Tuning nanobody loops against a clostridial CARDB protein

Burying a greasy side chain is usually favorable, while burying a polar one costs energy unless a partner replaces the water it loses. The CARDB domain-containing protein from Clostridium posed both tasks at once, since its strands and loops mixed charged, polar and hydrophobic residues. All structures and binding outcomes here were computed from models of the complex, and none was measured.

Target sequence: MYVIPQVLPTIFVVNKSDQDLEDIFITIEDYRAKDPKIKKIKCGDTKTISIYNRGYAGTKALYLYHYDKNNVKHQYIIYDQMTAGYCNNIRVLITSVDKTGSLHFSVTLDYDNTRTH

Starting nanobody: DVQLVESGGGLVNPGGSLRLSCAASGRTISNKVMGWFRQAPGKEREFVVAILRKTPFHDAVSLEGRFTISRDNAKNTVYLQINSLRPEDTAVYYCASSLPGPTGSLRSEGFYAYWGQGTLVTVSS

The predicted pose of the binder on its target:
């Protein structure tokens, strides 16, 4: 008897900025389903979210996006090698929000943590 | 490493159209994000549009679909089609290229490692 492992990637969004973040979306290039959303990440908090990444071929970009106070979309590549069935953790460390409403961040892949925690 | 050369700029009438080209040499652009920026006289350089693989990334609001990016990987070239030209589109237009495997904002200048020298577009008033 084999147990099929969980294969959805987990995205950790760490808010180390000086403001609360609202309505943070995750999507994949040419995604045809509803984009997952994190409603709010308070200063100093971490939220996790998963995205269904099956039913496509080849390599796609994983995006994070949000809208600023002027309803302008800000979109970022957080991983550009997404394949169907990718399941490793992706950690997005948000360090600031600039005057234009853009997020500044770094990304770490947690290969060492994919099977533990 | 990679050289980017823009061409196709010039003097055009309002309401006209123009196609800019960005020829890359030295390295293939097929696995890179390619972007267009512009700098109007006395202004900071601003993002226009970018393309990742075959998917364009548009600023959904400010340019109202007048700017269309495309790429021809066989010619190692990226294009910017500009329609319905207005005097405020007068600027030097720059082509830019990311490194492979980029993360960050496609709108940010820091996302792009290589830049062309620019091509001037002047829209008569």
């Amino acid at each position: 008897m084999y147990v099929i492992p969980q294969v959805l990637p987990t995205i950790f969004v760490v808010n180390k900025s000086d403001q609360d973040l609202e309505d943070i979306f995750i999507t994949i290039e040419d995604y045809r389903a509803k984009d997952p959303k994190i409603k709010k990440i308070k200063c100093g908090d971490t939220k996790t979210i998963s995205i269904y990444n099956r039913g496509y071929a080849g390599t796609k970009a994983l995006y994070l996006y949000h809208y600023d106070k002027n309803n302008v979309k800000h979109q970022y590549i957080i991983y550009d090698q997404m394949t169907a069935g990718y399941c490793n953790n992706i950690r997005v460390l948000i360090t600031s929000v600039d005057k234009t409403g853009s997020l500044h961040f770094s990304v770490t892949l947690d290969y060492d943590n994919t099977r533990t925690h | 490493d990679v050289q980017l050369v823009e061409s196709g700029g010039g003097l055009v009438n309002p309401g006209g159209s123009l196609r800019l080209s960005c020829a890359a040499s030295g390295r293939t652009i097929s696995n890179k994000v390619m972007g267009w920026f512009r700098q109007a006289p006395g202004k900071e350089r601003e993002f226009v549009v970018a393309i990742l693989r075959k998917t364009p990334f548009h600023d959904a609001v400010s340019l109202e679909g007048r700017f269309t990016i495309s790429r021809d990987n066989a010619k190692n070239t990226v294009y910017l089609q500009i329609n319905s030209l207005r005097p405020e589109d007068t600027a030097v237009y720059y082509c830019a290229s990311s490194l492979p495997g980029p993360t960050g904002s496609l709108r940010s200048e820091g996302f792009y490692a290589y830049w062309g020298q620019g091509t001037l577009v002047t829209v008569s008033s």

Numbering ran sequentially along each chain, with no antibody scheme. Each step applied swaps to the baseline, the best design up to then. The starting nanobody could not be placed reliably on the target, so its contacts were unknown.

The first step combined F57R+S105T, in the binding loops CDR2 and CDR3 respectively. Computed binding went down. Trading an aromatic ring for a cation and adding a methyl group to serine left the placement uncertain, and the swaps were dropped.

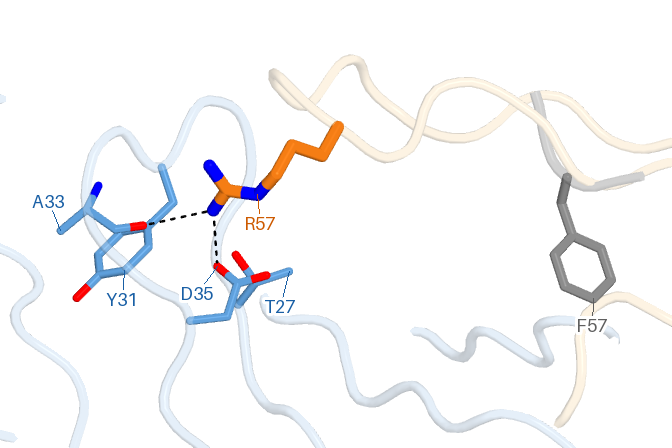
F57R near target Tyr31 and Asp35, with the old binder overlaid on the new pose, the old side chain gray, the new one orange and target residues blue. Each close-up shows one of several predicted models, with close polar atoms joined by dashes; some don't hold up in repeat predictions, and the text doesn't count them.

R53G+S105K removed a long cation from CDR2 and put one in CDR3. This variant was inferior by the score and was discarded, with no dependable contacts to explain why.

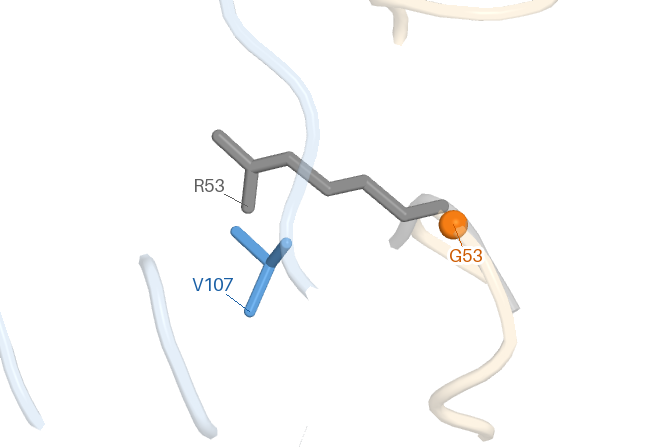
R53G near target Val107, with the old binder overlaid on the new pose.

V33Q+L52M made a CDR1 valine polar and replaced a branched CDR2 leucine with flexible methionine. The pair was predicted to weaken binding. No clear binding mode emerged, and the baseline stood.

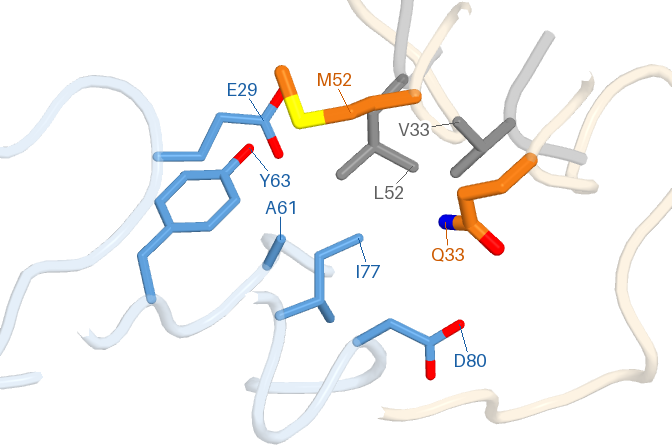
V33Q+L52M with target Glu29, Tyr63 and Ile77.

L52K+G104Y put a charge at the same CDR2 position and a large ring in place of a CDR3 glycine. By the model, this nanobody was less likely to bind. Its orientation remained unsettled, and it was set aside.

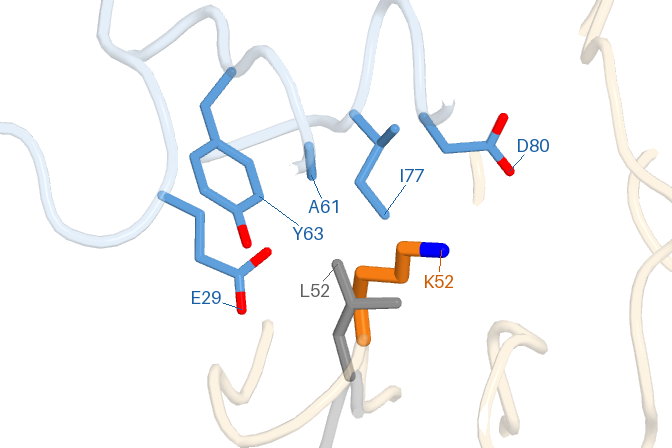
L52K with target Glu29, Tyr63 and Asp80.

F57V+G104S shrank the CDR2 phenylalanine and gave that glycine a small polar side chain. Computed binding fell, again without a trustworthy interface to interpret, so the starting sequence remained the baseline.

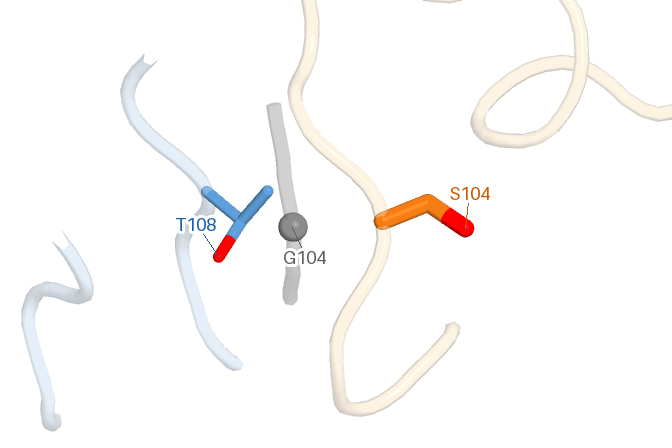
G104S near target Thr108, with the old binder overlaid on the new pose.

K54S+S105E removed a CDR2 cation and added a CDR3 acid, at positions with no established contacts. The result was superior by the score and became the baseline. The nanobody now had a defined position, with Glu105 hydrogen bonding to target His74 and Ser102 and resting against His74 and Tyr76. Binder Ser54 only grazed target Glu29 and Asp30. Glutamate's reach and hydrogen bond acceptors plausibly offered what serine, threonine and lysine had not, though the two swaps were not separated.

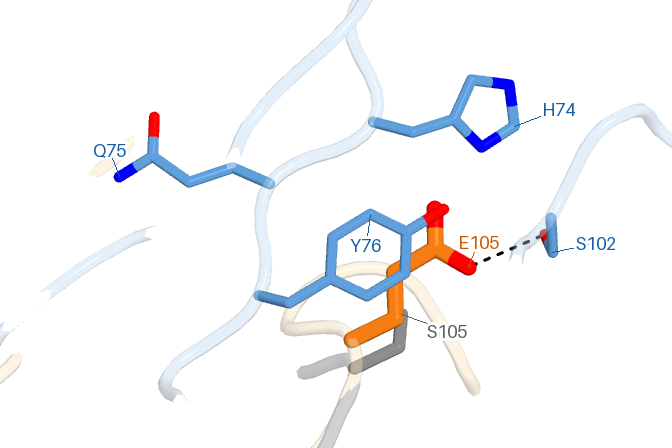
S105E with target His74, Tyr76 and Ser102.

R53V+F57I changed two CDR2 residues. Arg53 had formed a salt bridge with target Glu29 and a hydrogen bond to the backbone of target Thr59, while Phe57 lay against target Gln75. Computed binding dropped sharply, and the pair was rejected. The complex lost its definition, perhaps because valine could supply neither arginine's charge nor its reach.

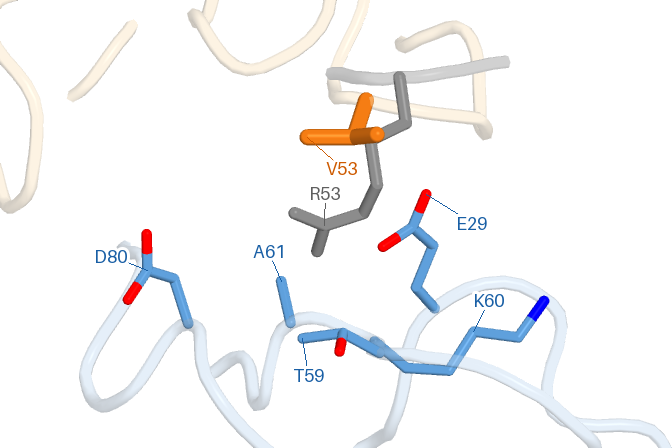
R53V overlaid on the earlier pose, with target Glu29, Thr59 and Asp80.

D59N+G104V altered CDR2 Asp59, which brushed target Val72, and CDR3 Gly104, whose backbone hydrogen bonded to that of target Ile77. The variant was inferior by the score and was not kept. The binder shifted, leaving Asn59 in faint contact with target Thr100, and Val104 with target Phe105 and Ser106. Binder Leu52 and Phe57 gained packing against target Ile77, and Phe57 against target Tyr63, but binder Arg53, Thr55 and Glu105 each lost hydrogen bonding. A branched residue at 104 may have obstructed the close approach of the backbones.

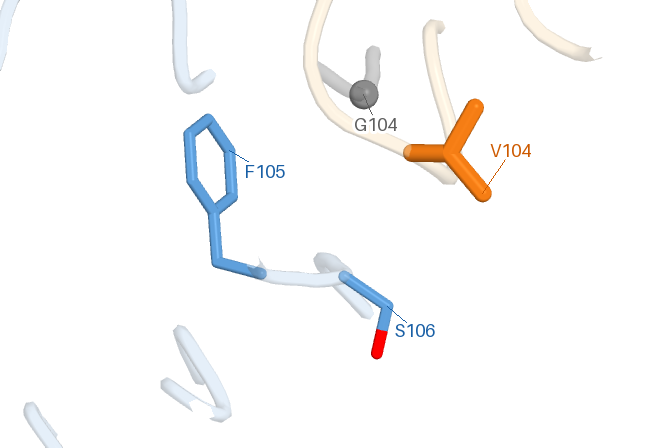
G104V near target Phe105 and Ser106, with the old binder overlaid on the new pose.

S54G+E105S trimmed Ser54, at the fringe of target Glu29 and Asp30, and Glu105, the partner of target His74 and Ser102. These swaps were predicted to weaken binding and were dropped. The placement became uncertain again, consistent with an anchoring role for glutamate, although glycine might also have loosened CDR2.

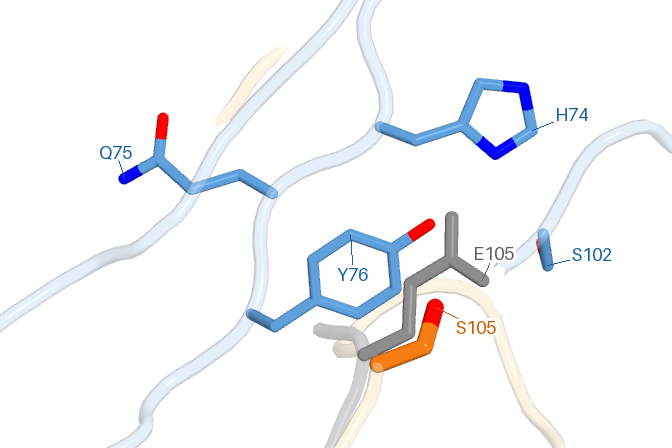
E105S with target His74, Tyr76 and Ser102.

K32A+L52N replaced CDR1 Lys32, which had no persistent target contact, and CDR2 Leu52, which skimmed target Glu29, Ala61, Tyr63 and Ile77. Computed binding went up, and both swaps were carried forward. Ala32 remained uninvolved in steady contacts, while Asn52 hydrogen bonded to target Tyr63. Binder Arg53 gained a hydrogen bond to the backbone of target Asp80, and binder Pro102 and Leu106 settled against target Asp80 and Tyr76 respectively, though binder Thr55 lost its bond to target Asp30. An amide probably suited the tyrosine's surroundings better than a loosely fitting leucine, but removing the lysine may also have helped.

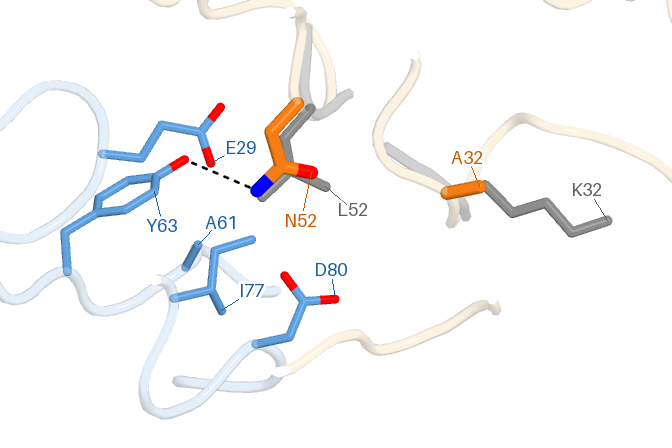
K32A+L52N with target Glu29, Tyr63 and Ile77.

In CDR3, P102R+E105S replaced the proline lying against target Asp80 and the glutamate bonded to target His74 and Ser102. The model rated this variant less likely to bind, so the baseline stayed. Arg102 only grazed target Ile77, and Ser105 retained packing against target Tyr76 without the hydrogen bonds. Serine was probably too short, and new contacts from binder Thr55 to target Asp30 and binder Thr103 to target Ile77 apparently did not compensate.

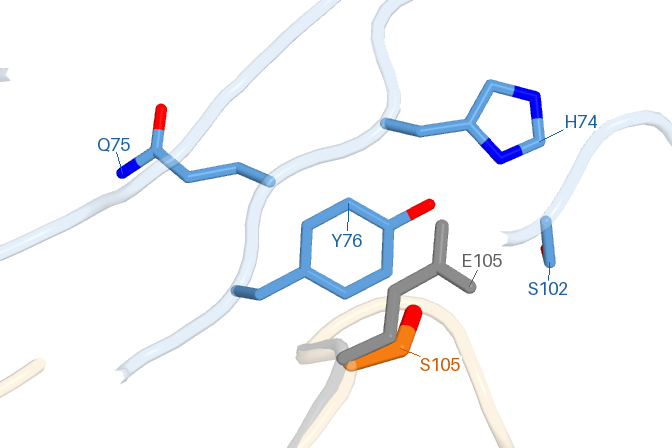
E105S beside target His74, Gln75, Tyr76 and Ser102.

F57H+L106D made two hydrophobic residues polar. Phe57 had leaned on target Lys73 and Gln75, while CDR3 Leu106 paired its backbone with target Gln75 and covered target Tyr76 and Ile77. Computed binding declined, and neither swap was kept. Both new residues made only slight contact with Gln75. Binder Arg53 lost its packing against target Lys60, though binder Thr55 regained its bond to target Asp30. A carboxylate was likely costly to bury beside isoleucine.

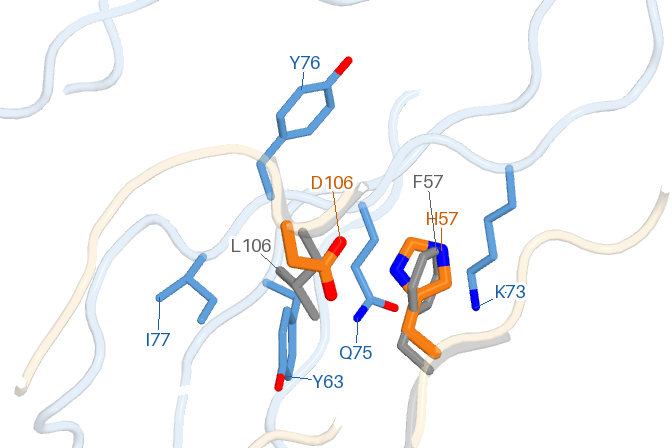
F57H+L106D with target Lys73, Gln75, Tyr76 and Ile77.

R53L+R107Q removed two arginines. Arg53 by now bridged target Glu29 and Asp80, whereas CDR3 Arg107 lightly touched target Val72, Lys73 and His74. The variant was far inferior by the score and was discarded. No reliable complex remained, and the loss of Arg53's salt bridges seemed the likelier cause.

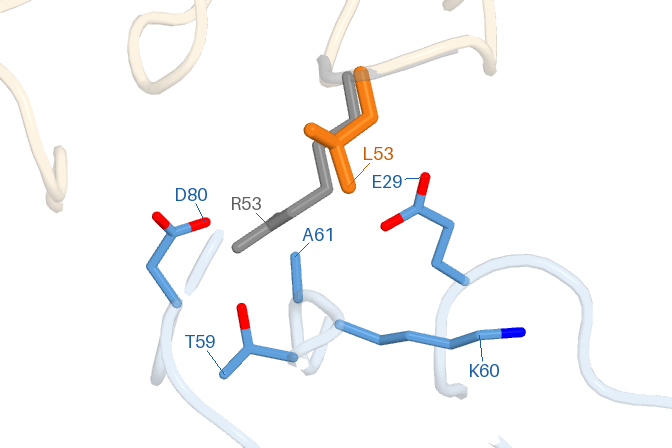
R53L overlaid on the earlier pose, with target Glu29, Thr59 and Asp80.

N52I+E105Y exchanged the asparagine bonded to target Tyr63 and the glutamate bonded to target His74 and Ser102. This was predicted to weaken binding greatly, and the baseline held. The binder had no settled position, plausibly because both loops lost polar anchors together. Isoleucine's side chain cannot hydrogen bond, and tyrosine is a bulky, neutral substitute for an acid.

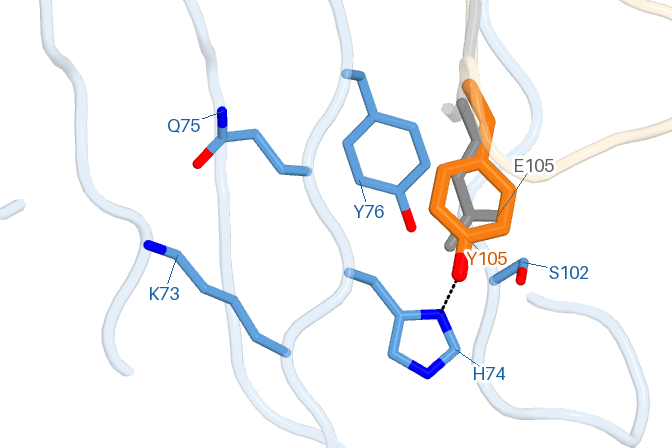
E105Y with target His74, Tyr76 and Ser102.

V33A+P102R shortened CDR1 Val33, which brushed target Ile77, and replaced CDR3 Pro102, which rested on target Asp80. Computed binding rose sharply, making this the baseline. Ala33 and Arg102 each only skimmed Ile77, so their own contacts did not explain the gain. Elsewhere, binder Asn52 gained packing against Ile77, and binder Ser54 hydrogen bonded to target Glu29 through backbone and side chain. Binder Thr55 gave up Glu29, and binder Leu106 lost its packing with target Tyr76. A smaller residue at 33, release of proline's constraint, or both may have let the loops settle differently. P102R had now appeared in both a loss and a gain, so its value could not be judged alone.

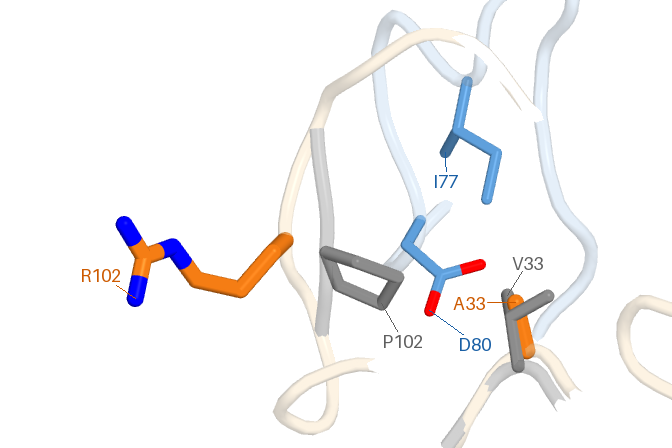
V33A+P102R with target Ile77 and Asp80.

R53S+E105L replaced the arginine engaging target Glu29, Thr59, Lys60 and Asp80, and the glutamate engaging target His74, Tyr76 and Ser102. By the model, the variant was far less likely to bind, and it was rejected. It could not be positioned reliably, probably because neither a short hydroxyl side chain nor a hydrocarbon could rebuild those polar networks.

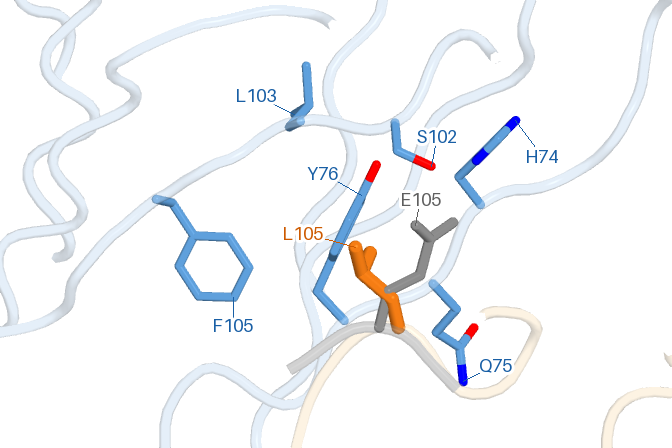
E105L overlaid on the earlier pose, with target His74, Tyr76 and Ser102.

The best design carried K32A+V33A+L52N+K54S+P102R+S105E. It was far superior to the start by the score, and its interface was modeled with confidence.

Final nanobody: DVQLVESGGGLVNPGGSLRLSCAASGRTISNAAMGWFRQAPGKEREFVVAINRSTPFHDAVSLEGRFTISRDNAKNTVYLQINSLRPEDTAVYYCASSLPGRTGELRSEGFYAYWGQGTLVTVSS

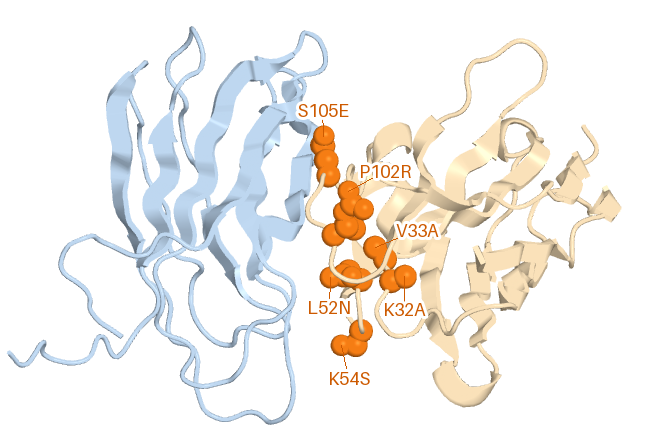
The final complex, with the target pale blue, the binder pale orange and side chains that differ from the start as orange spheres.

The predictions favored a charged anchor in each of two loops. In CDR2 this was Arg53, long enough to bridge target Glu29 and Asp80 while bonding to target Thr59. Compact polar neighbors accompanied it, Asn52 for target Tyr63 and Ser54 for Glu29. In CDR3 the anchor was Glu105, reaching target His74 and Ser102.

The favored interface also followed a target strand, with binder Asp59, Leu106 and Gly104 making backbone hydrogen bonds to target Lys73, Gln75 and Ile77 respectively. Binder Thr103, Leu106 and Phe111 gathered nonpolar surface around Ile77, while binder Phe57 covered target Lys73 and Gln75, and binder Arg107 lay against target Val72 and His74. Alanine at binder position 33 with arginine at 102 was favored as a pair.

The predictions disfavored every variant that removed the binder's Arg53 or Glu105, added a side chain at Gly104, replaced Phe57 or put an acid at Leu106. Because the swaps came in pairs, these lessons remained inferences, best supported for the two charged anchors.